Substitutions in an antibody Fv against Bacteroidota glyceraldehyde-3-phosphate dehydrogenase

The target was glyceraldehyde-3-phosphate dehydrogenase from Bacteroidota, possibly a single domain of it, with this sequence: MKKIAINGFGRIGRAALKIITETADLEVVGINDLMSIENAAYLLKYDSNYGKYEKDVRIEGDTIVVDGKMVKYTSIREIEKLPWKDIKRISL

The starting Fv, numbered sequentially along each chain, was: VH: EVQLQESGAELMKPGASVKISCKATGYTSIKYAMEWIKQRPGHSLEWIGEIFLANGKAYYNEKVKGKVTFTADASSNTAYMQLSSLTSEDSAVYYCARRYNSRSYWGQGTTLTVSS VL: DIELTQSPATLSVTPGDSVSLSCRASQSIGKSLHWYQQKSHESPRLLIKYASRLESGIPSRFSGSGSGTDFTLSINSVETEDFGVYFCQQKYKPPYTFGGGTKLDIK

A model of the two together, with the target as the first chain:
Amino acid sequence: MKKIAINGFGRIGRAALKIITETADLEVVGINDLMSIENAAYLLKYDSNYGKYEKDVRIEGDTIVVDGKMVKYTSIREIEKLPWKDIKRISL
Amino acid sequence: EVQLQESGAELMKPGASVKISCKATGYTSIKYAMEWIKQRPGHSLEWIGEIFLANGKAYYNEKVKGKVTFTADASSNTAYMQLSSLTSEDSAVYYCARRYNSRSYWGQGTTLTVSS
Amino acid sequence: DIELTQSPATLSVTPGDSVSLSCRASQSIGKSLHWYQQKSHESPRLLIKYASRLESGIPSRFSGSGSGTDFTLSINSVETEDFGVYFCQQKYKPPYTFGGGTKLDIK
Repeated sequence: MKKIAINGFGRIGRAALKIITETADLEVVGINDLMSIENAAYLLKYDSNYGKYEKDVRIEGDTIVVDGKMVKYTSIREIEKLPWKDIKRISL
Repeated sequence: EVQLQESGAELMKPGASVKISCKATGYTSIKYAMEWIKQRPGHSLEWIGEIFLANGKAYYNEKVKGKVTFTADASSNTAYMQLSSLTSEDSAVYYCARRYNSRSYWGQGTTLTVSS
Repeated sequence: DIELTQSPATLSVTPGDSVSLSCRASQSIGKSLHWYQQKSHESPRLLIKYASRLESGIPSRFSGSGSGTDFTLSINSVETEDFGVYFCQQKYKPPYTFGGGTKLDIK
């Protein structure tokens, strides 16, 4: 299982999360974006030309729970402070 | 391969309490929810709730409020379900289940029999 | 709570027949509907996820269709190992409820 973190949660970052959650051997463990976690979760669920995202999306503290998977959400401006030292990163 | 191992069958008296365990082996990510499902003989499946082993946070079906308590031991990748004040309505098979990237894994079930 | 109504309750068939099982939701759940098979004395087994996506390792004679409130599980040319109970489950929002089941019996 390869652990993936996403820096940048615009439309491309959200599309990446949706693809990775369907891919064997990949696990999304973190998201970083300056928008609020509430806005990020809302956009993940509702920002689609093809209707709502089919998976359940919830917020629990500083995590977004997607189809029963905890994903840590951060809003860190300084990239060097991200807690992803040993994790594959997708920066967008 | 992911496997979920549940504790063995239980024969209990009314009014007692019981604790059922579910240990995950193979893939050990504690960030995926562990779900609990009840099946009474001749009845459908009932979702009881879920727990995240990473932080111990539990979510319950409102219908089991006050009956069920979930706990977890993250270091052993084990979830627990405690049922209190047992009645004959609690006699059922209890499954744990976990989803990893849309795949579904189920325990073998724990049979609970509550009889006088 | 979202209610799922399965019909028929029991379906008696001969091996080789083709069948369709219905699941209806009390409100729209998009495609957040999953189908399970349970054989006697076994745990449920996921067959179809998100209404129409076949789970890895499941024979292609199984298929699913529908969205919103009306869903169908189809089995093309039933085999003897297919007899058992079939359940639908919604994972649109908690509690993640199941239907009452359809028992597939040998005629």

All structures and binding outcomes below were predicted by modeling, not measured.

The first design changed light Tyr92 to Asn and was predicted to bind about as well as the starting Fv, which remained the running best. In CDR-L3, the tyrosine had hydrogen-bonded to target Lys52, whereas the shorter asparagine only grazed target Asp56. The bond to Lys52 therefore appeared dispensable.

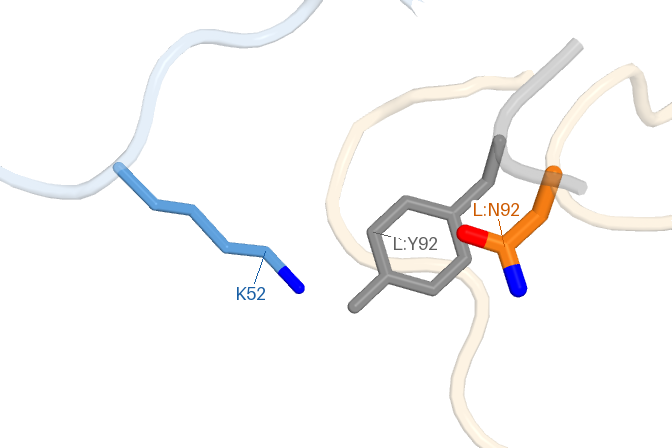
Light Tyr92 to Asn beside target Lys52, with the old side chain in gray, the new one in orange and target residues in blue. Throughout, dashed lines are the polar contacts of just the one model drawn; the text follows the consensus of the predictions, so the two can differ.

Changing heavy Tyr32 to Pro made predicted affinity far lower, and the substitution was dropped. This CDR-H1 tyrosine had rested against target Lys69. The variant could not be placed reliably on the target, so its contacts were unknown. Proline removes the aromatic ring and restricts the backbone, and either effect could have mattered.

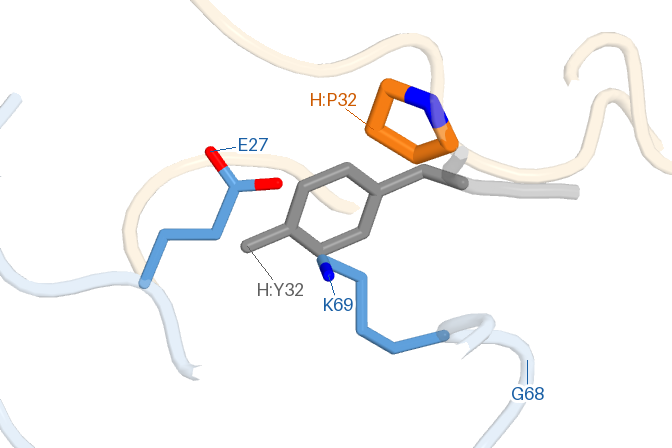
Heavy Tyr32 to Pro, laid onto the earlier design's pose, with target Glu27, Gly68 and Lys69.

With light Pro94 changed to Leu, the Fv was predicted to bind better and became the running best. The CDR-L3 proline had made only glancing contact with target Asp56 and Arg58, while leucine packed against Arg58. Its longer nonpolar side chain plausibly suited the hydrocarbon part of the arginine. The gain came even though heavy Asn101 lost its hydrogen bond to the backbone of target Leu26.

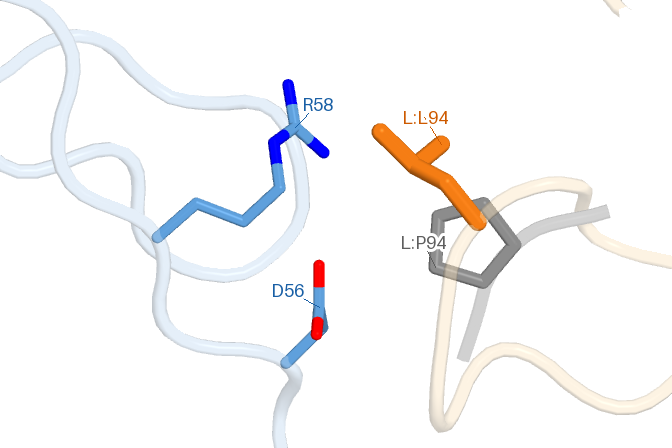
Light Pro94 to Leu with target Asp56 and Arg58.

Substituting heavy Ser102 to Asn gave far higher predicted affinity, and this design became the running best. The CDR-H3 serine had hydrogen-bonded to target Glu22. Asparagine lay against Glu22 and bonded to the backbone of target Thr21 and Thr23, while neighboring heavy Asn101 gained bonds to the backbone and side chain of target Asp25. The longer amide probably helped anchor the loop where this target helix ends. That apparently outweighed the loss of contacts between heavy Tyr27 and target Met1 and between heavy Ser29 and target Glu27.

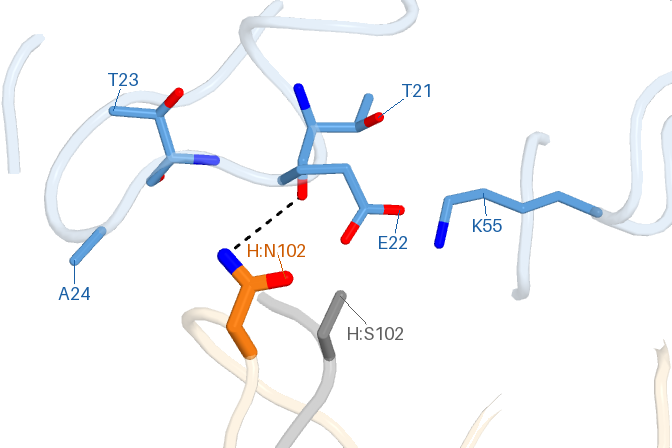
Heavy Ser102 to Asn with target Thr21, Glu22, Thr23, Ala24 and Lys55.

The design carrying light Tyr96 to Leu scored far below the running best in predicted binding and was set aside. The CDR-L3 tyrosine had packed against target Asp56 and hydrogen-bonded to both it and target Arg58. Leucine kept no consistent contact with the target, probably because it lacked the reach and broad face of the ring.

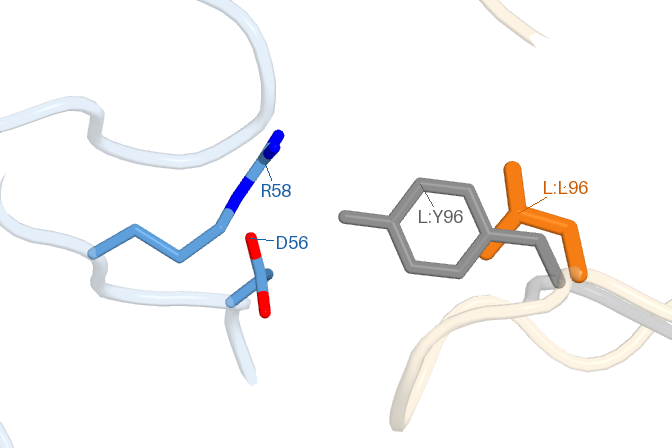
Light Tyr96 to Leu with target Asp56 and Arg58.

Light Tyr50 to Asn left predicted affinity about the same and was not kept. In CDR-L2, the tyrosine had lain against target Glu54 and Lys55 and hydrogen-bonded to Lys55 and target Asp67. Asparagine bonded to target Glu22 instead. Light Arg53 exchanged its salt bridge with Glu54 for a bond to the Glu22 backbone, and heavy Tyr32 gained a bond to target Glu27. The new polar contacts may have offset those lost.

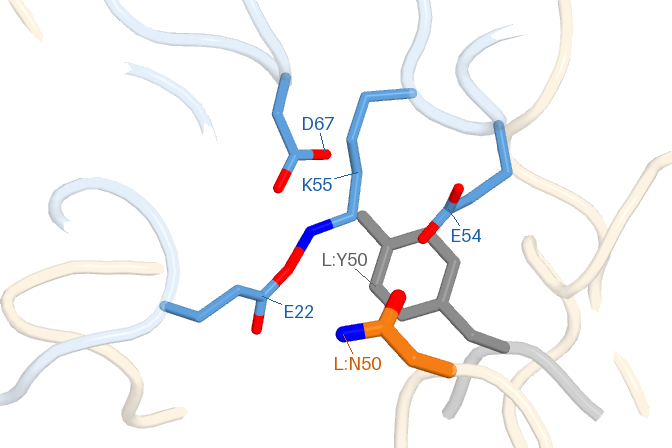
Light Tyr50 to Asn with target Glu22, Glu54, Lys55 and Asp67.

Heavy Tyr32 to Thr was expected to hurt binding greatly, and the running best stood. Tyrosine had packed against target Glu27 and Lys69, but the smaller threonine reached only Lys69. Heavy Ala33 and Ala54 also lost their packing on target Gly68 and Met70, respectively, and light Tyr50 lost its bond to target Lys55. Although heavy Asn101 gained contact with target Ala24, the scattered losses suggested that the large ring helped seat the surrounding loops.

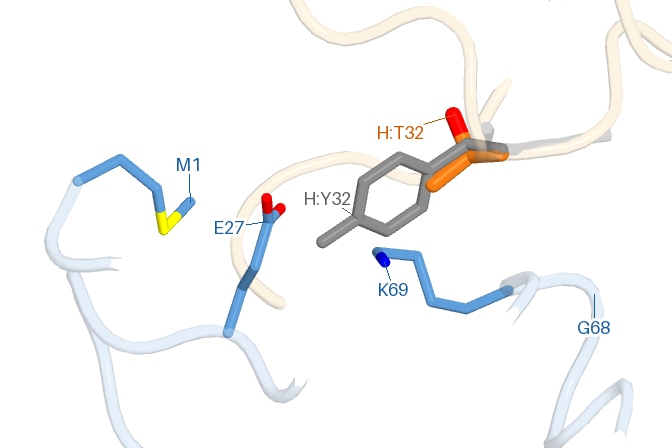
Heavy Tyr32 to Thr with target Met1, Glu27, Gly68 and Lys69.

When heavy Asn101 was changed to Leu, the Fv was predicted to bind far worse, and the substitution was discarded. Both side chains packed against target Met1 from CDR-H3, but leucine could not reproduce the amide's hydrogen bonds to the backbone and side chain of target Asp25. Heavy Tyr32, Ala33 and Tyr100 also lost packing on target Glu27, Gly68 and Met1, respectively. The position appeared to need hydrogen bonding as well as shape.

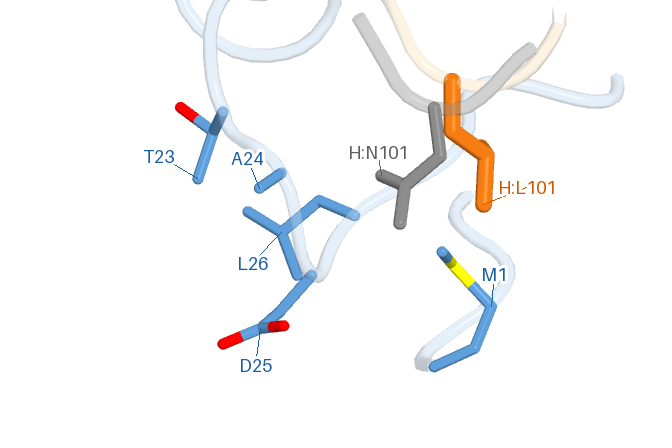
Heavy Asn101 to Leu with target Met1, Thr23, Ala24, Asp25 and Leu26.

Light Lys91 to Leu was expected to help binding and was carried forward in the new running best. Either side chain at this CDR-L3 position only brushed target Asp56. Elsewhere, heavy Tyr32 lost its packing on target Glu27, and heavy Lys57 lost its salt bridge with target Glu60. The contacts did not explain the gain, although an uncharged residue might have been easier to accommodate within the Fv.

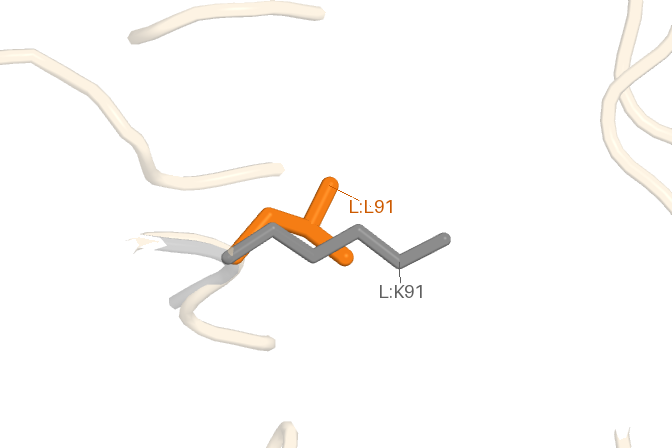
Light Lys91 to Leu, with no target residue close enough to be drawn.

Predicted affinity was lower for heavy Tyr32 to Phe, which was not retained. Phenylalanine packed against target Lys69 as tyrosine had. However, heavy Asn101 lost its hold on target Met1 and Asp25 and bonded to the backbone of target Leu26 instead. Heavy Ser29 and Asn102 gained bonds to target Glu27 and Glu22, respectively. The penalty was milder than those for proline or threonine, suggesting that the ring supplied much of what was needed and that the hydroxyl contributed too, perhaps indirectly.

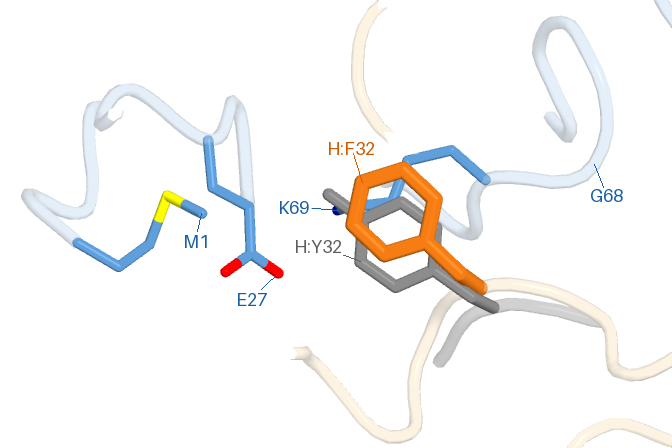
Heavy Tyr32 to Phe with target Met1, Glu27, Gly68 and Lys69.

The design with light Tyr96 changed to Trp scored level with the running best in predicted binding and did not replace it. Tryptophan kept the packing on target Asp56 but not the hydrogen bonds to Asp56 and target Arg58. Heavy Tyr59 gained packing on Arg58, and heavy Asn102 gained a bond to the backbone of target Thr23. Meanwhile, light Tyr50 lost its bond to target Lys55, and light Arg53 came near that like-charged residue. Set beside the leucine result, this suggested that a large aromatic face mattered more here than the hydroxyl.

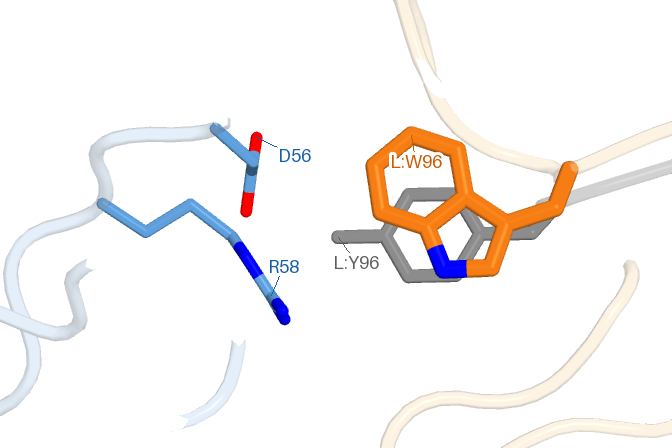
Light Tyr96 to Trp with target Asp56 and Arg58.

Light Tyr92 to Ser was expected to make little difference to binding and was not adopted. Like asparagine before it, serine gave up the hydrogen bond to target Lys52 and only skimmed target Asp56. Light Arg53 also moved close to the positive charge of target Lys55. The result again suggested that position 92 contributed little.

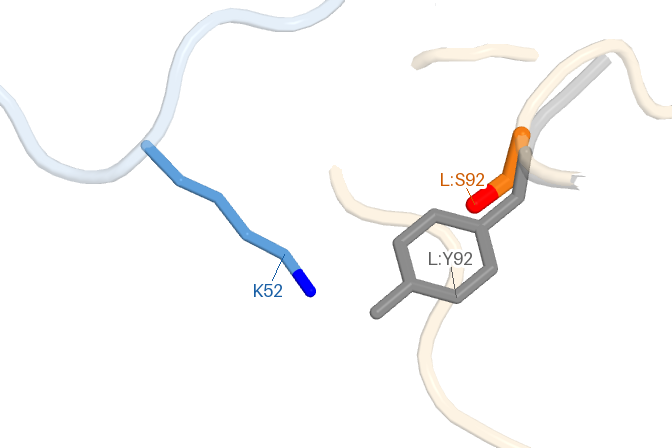
Light Tyr92 to Ser with target Lys52.

After light Ser32 was changed to Thr, predicted affinity was essentially unchanged, as was the running best. Both residues hydrogen-bonded from CDR-L1 to the backbone of target Glu54. Threonine preserved the hydroxyl, and its extra methyl group seemed to be tolerated without adding anything.

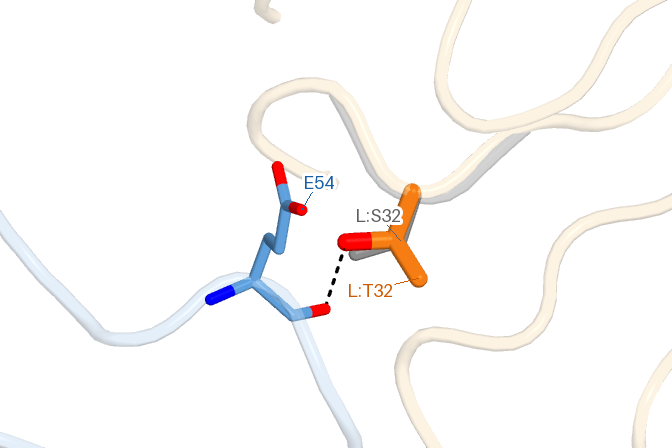
Light Ser32 to Thr with target Glu54.

Heavy Arg99 to Asp was predicted to bind far worse and was not carried forward. The CDR-H3 arginine had formed a salt bridge with target Asp67. Modeling gave no trustworthy arrangement for the variant complex, so the explanation rested on chemistry. Reversing the charge would remove that attraction and could set one carboxylate against another.

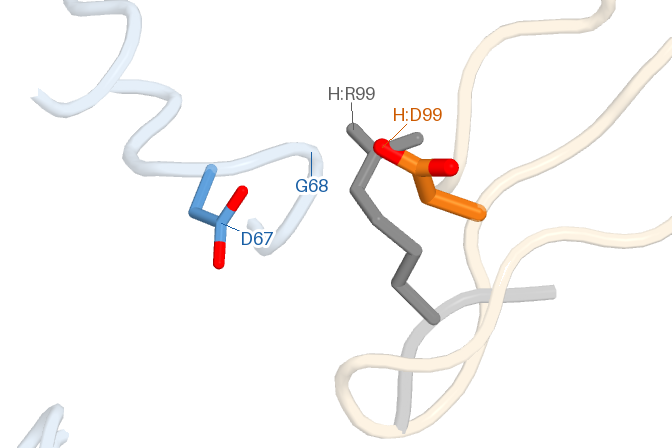
Heavy Arg99 to Asp with target Asp67 and Gly68.

For heavy Lys31 to Asp, predicted binding was comparable to that of the running best, which was retained. Both residues packed against target Met70 from CDR-H1 and made a backbone-to-backbone hydrogen bond with it. Aspartate added packing and a salt bridge with target Lys69, but also sat near the negative charge of target Glu27. Attraction and repulsion may have canceled, while the backbone bond survived the charge reversal.

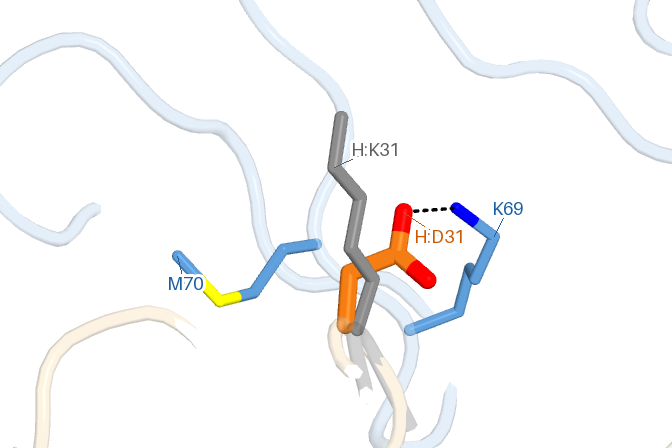
Heavy Lys31 to Asp with target Lys69 and Met70.

Light Tyr50 to Pro was expected neither to help nor to hurt appreciably, and it was not kept. Tyrosine had packed against target Glu54 and Lys55 and bonded to Lys55, which proline scarcely reached. Light Arg53, light Tyr92 and heavy Asn102 lost their links to target Glu54, Lys52 and the Thr21 backbone, respectively. In exchange, heavy Tyr59 packed against target Arg58, and heavy Arg99 and Asn102 bonded to the backbone of target Asp67 and Thr23, respectively. As with asparagine, the interface seemed able to rearrange around the missing ring.

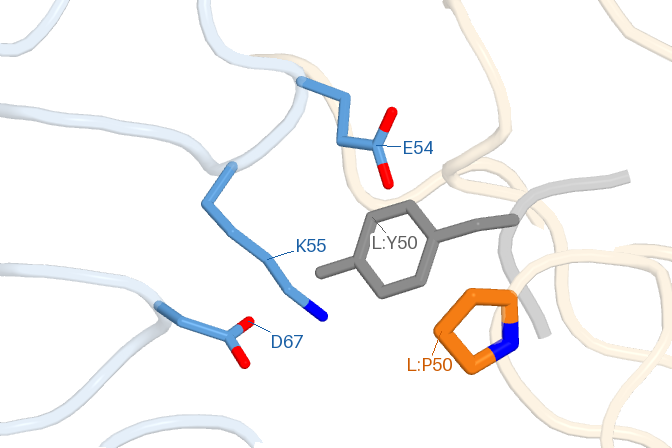
Light Tyr50 to Pro with target Glu54, Lys55 and Asp67.

The best design overall combined light Pro94 to Leu, heavy Ser102 to Asn and light Lys91 to Leu. It was predicted to bind far better than the starting Fv, and its interface was modeled with confidence. Its sequence was: VH: EVQLQESGAELMKPGASVKISCKATGYTSIKYAMEWIKQRPGHSLEWIGEIFLANGKAYYNEKVKGKVTFTADASSNTAYMQLSSLTSEDSAVYYCARRYNNRSYWGQGTTLTVSS VL: DIELTQSPATLSVTPGDSVSLSCRASQSIGKSLHWYQQKSHESPRLLIKYASRLESGIPSRFSGSGSGTDFTLSINSVETEDFGVYFCQQLYKLPYTFGGGTKLDIK

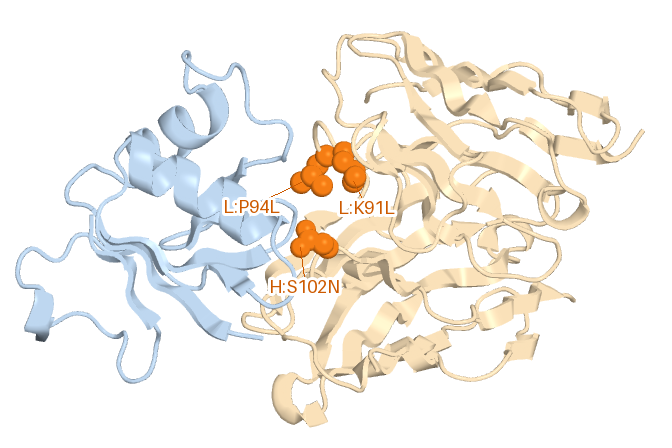
The whole final complex, with the target in pale blue, the binder in pale orange and the side chains that differ from the start as orange spheres.

For this target, the predictions favored a polar, positively charged CDR-H3, with asparagine at heavy 101 and 102 bonding to the target stretch from Thr21 to Asp25 and arginine at heavy 99 paired with target Asp67. They favored tyrosine at heavy 32, against target Lys69, and a large aromatic residue at light 96, against target Asp56. Leucine was preferred at light 94, where it packed on target Arg58, and at light 91, for less clear reasons. Heavy Glu50 paired with target Arg58, and heavy Ala33, Phe52 and Ala54 together covered target Val65, Gly68 and Met70, but these positions were not varied. Light 32, 50 and 92 and heavy 31 tolerated the substitutions tried, with no predicted gain. The predictions argued against replacing heavy Tyr32, especially with a nonaromatic residue, against an acid at heavy 99, and against leucine at heavy 101 or light 96.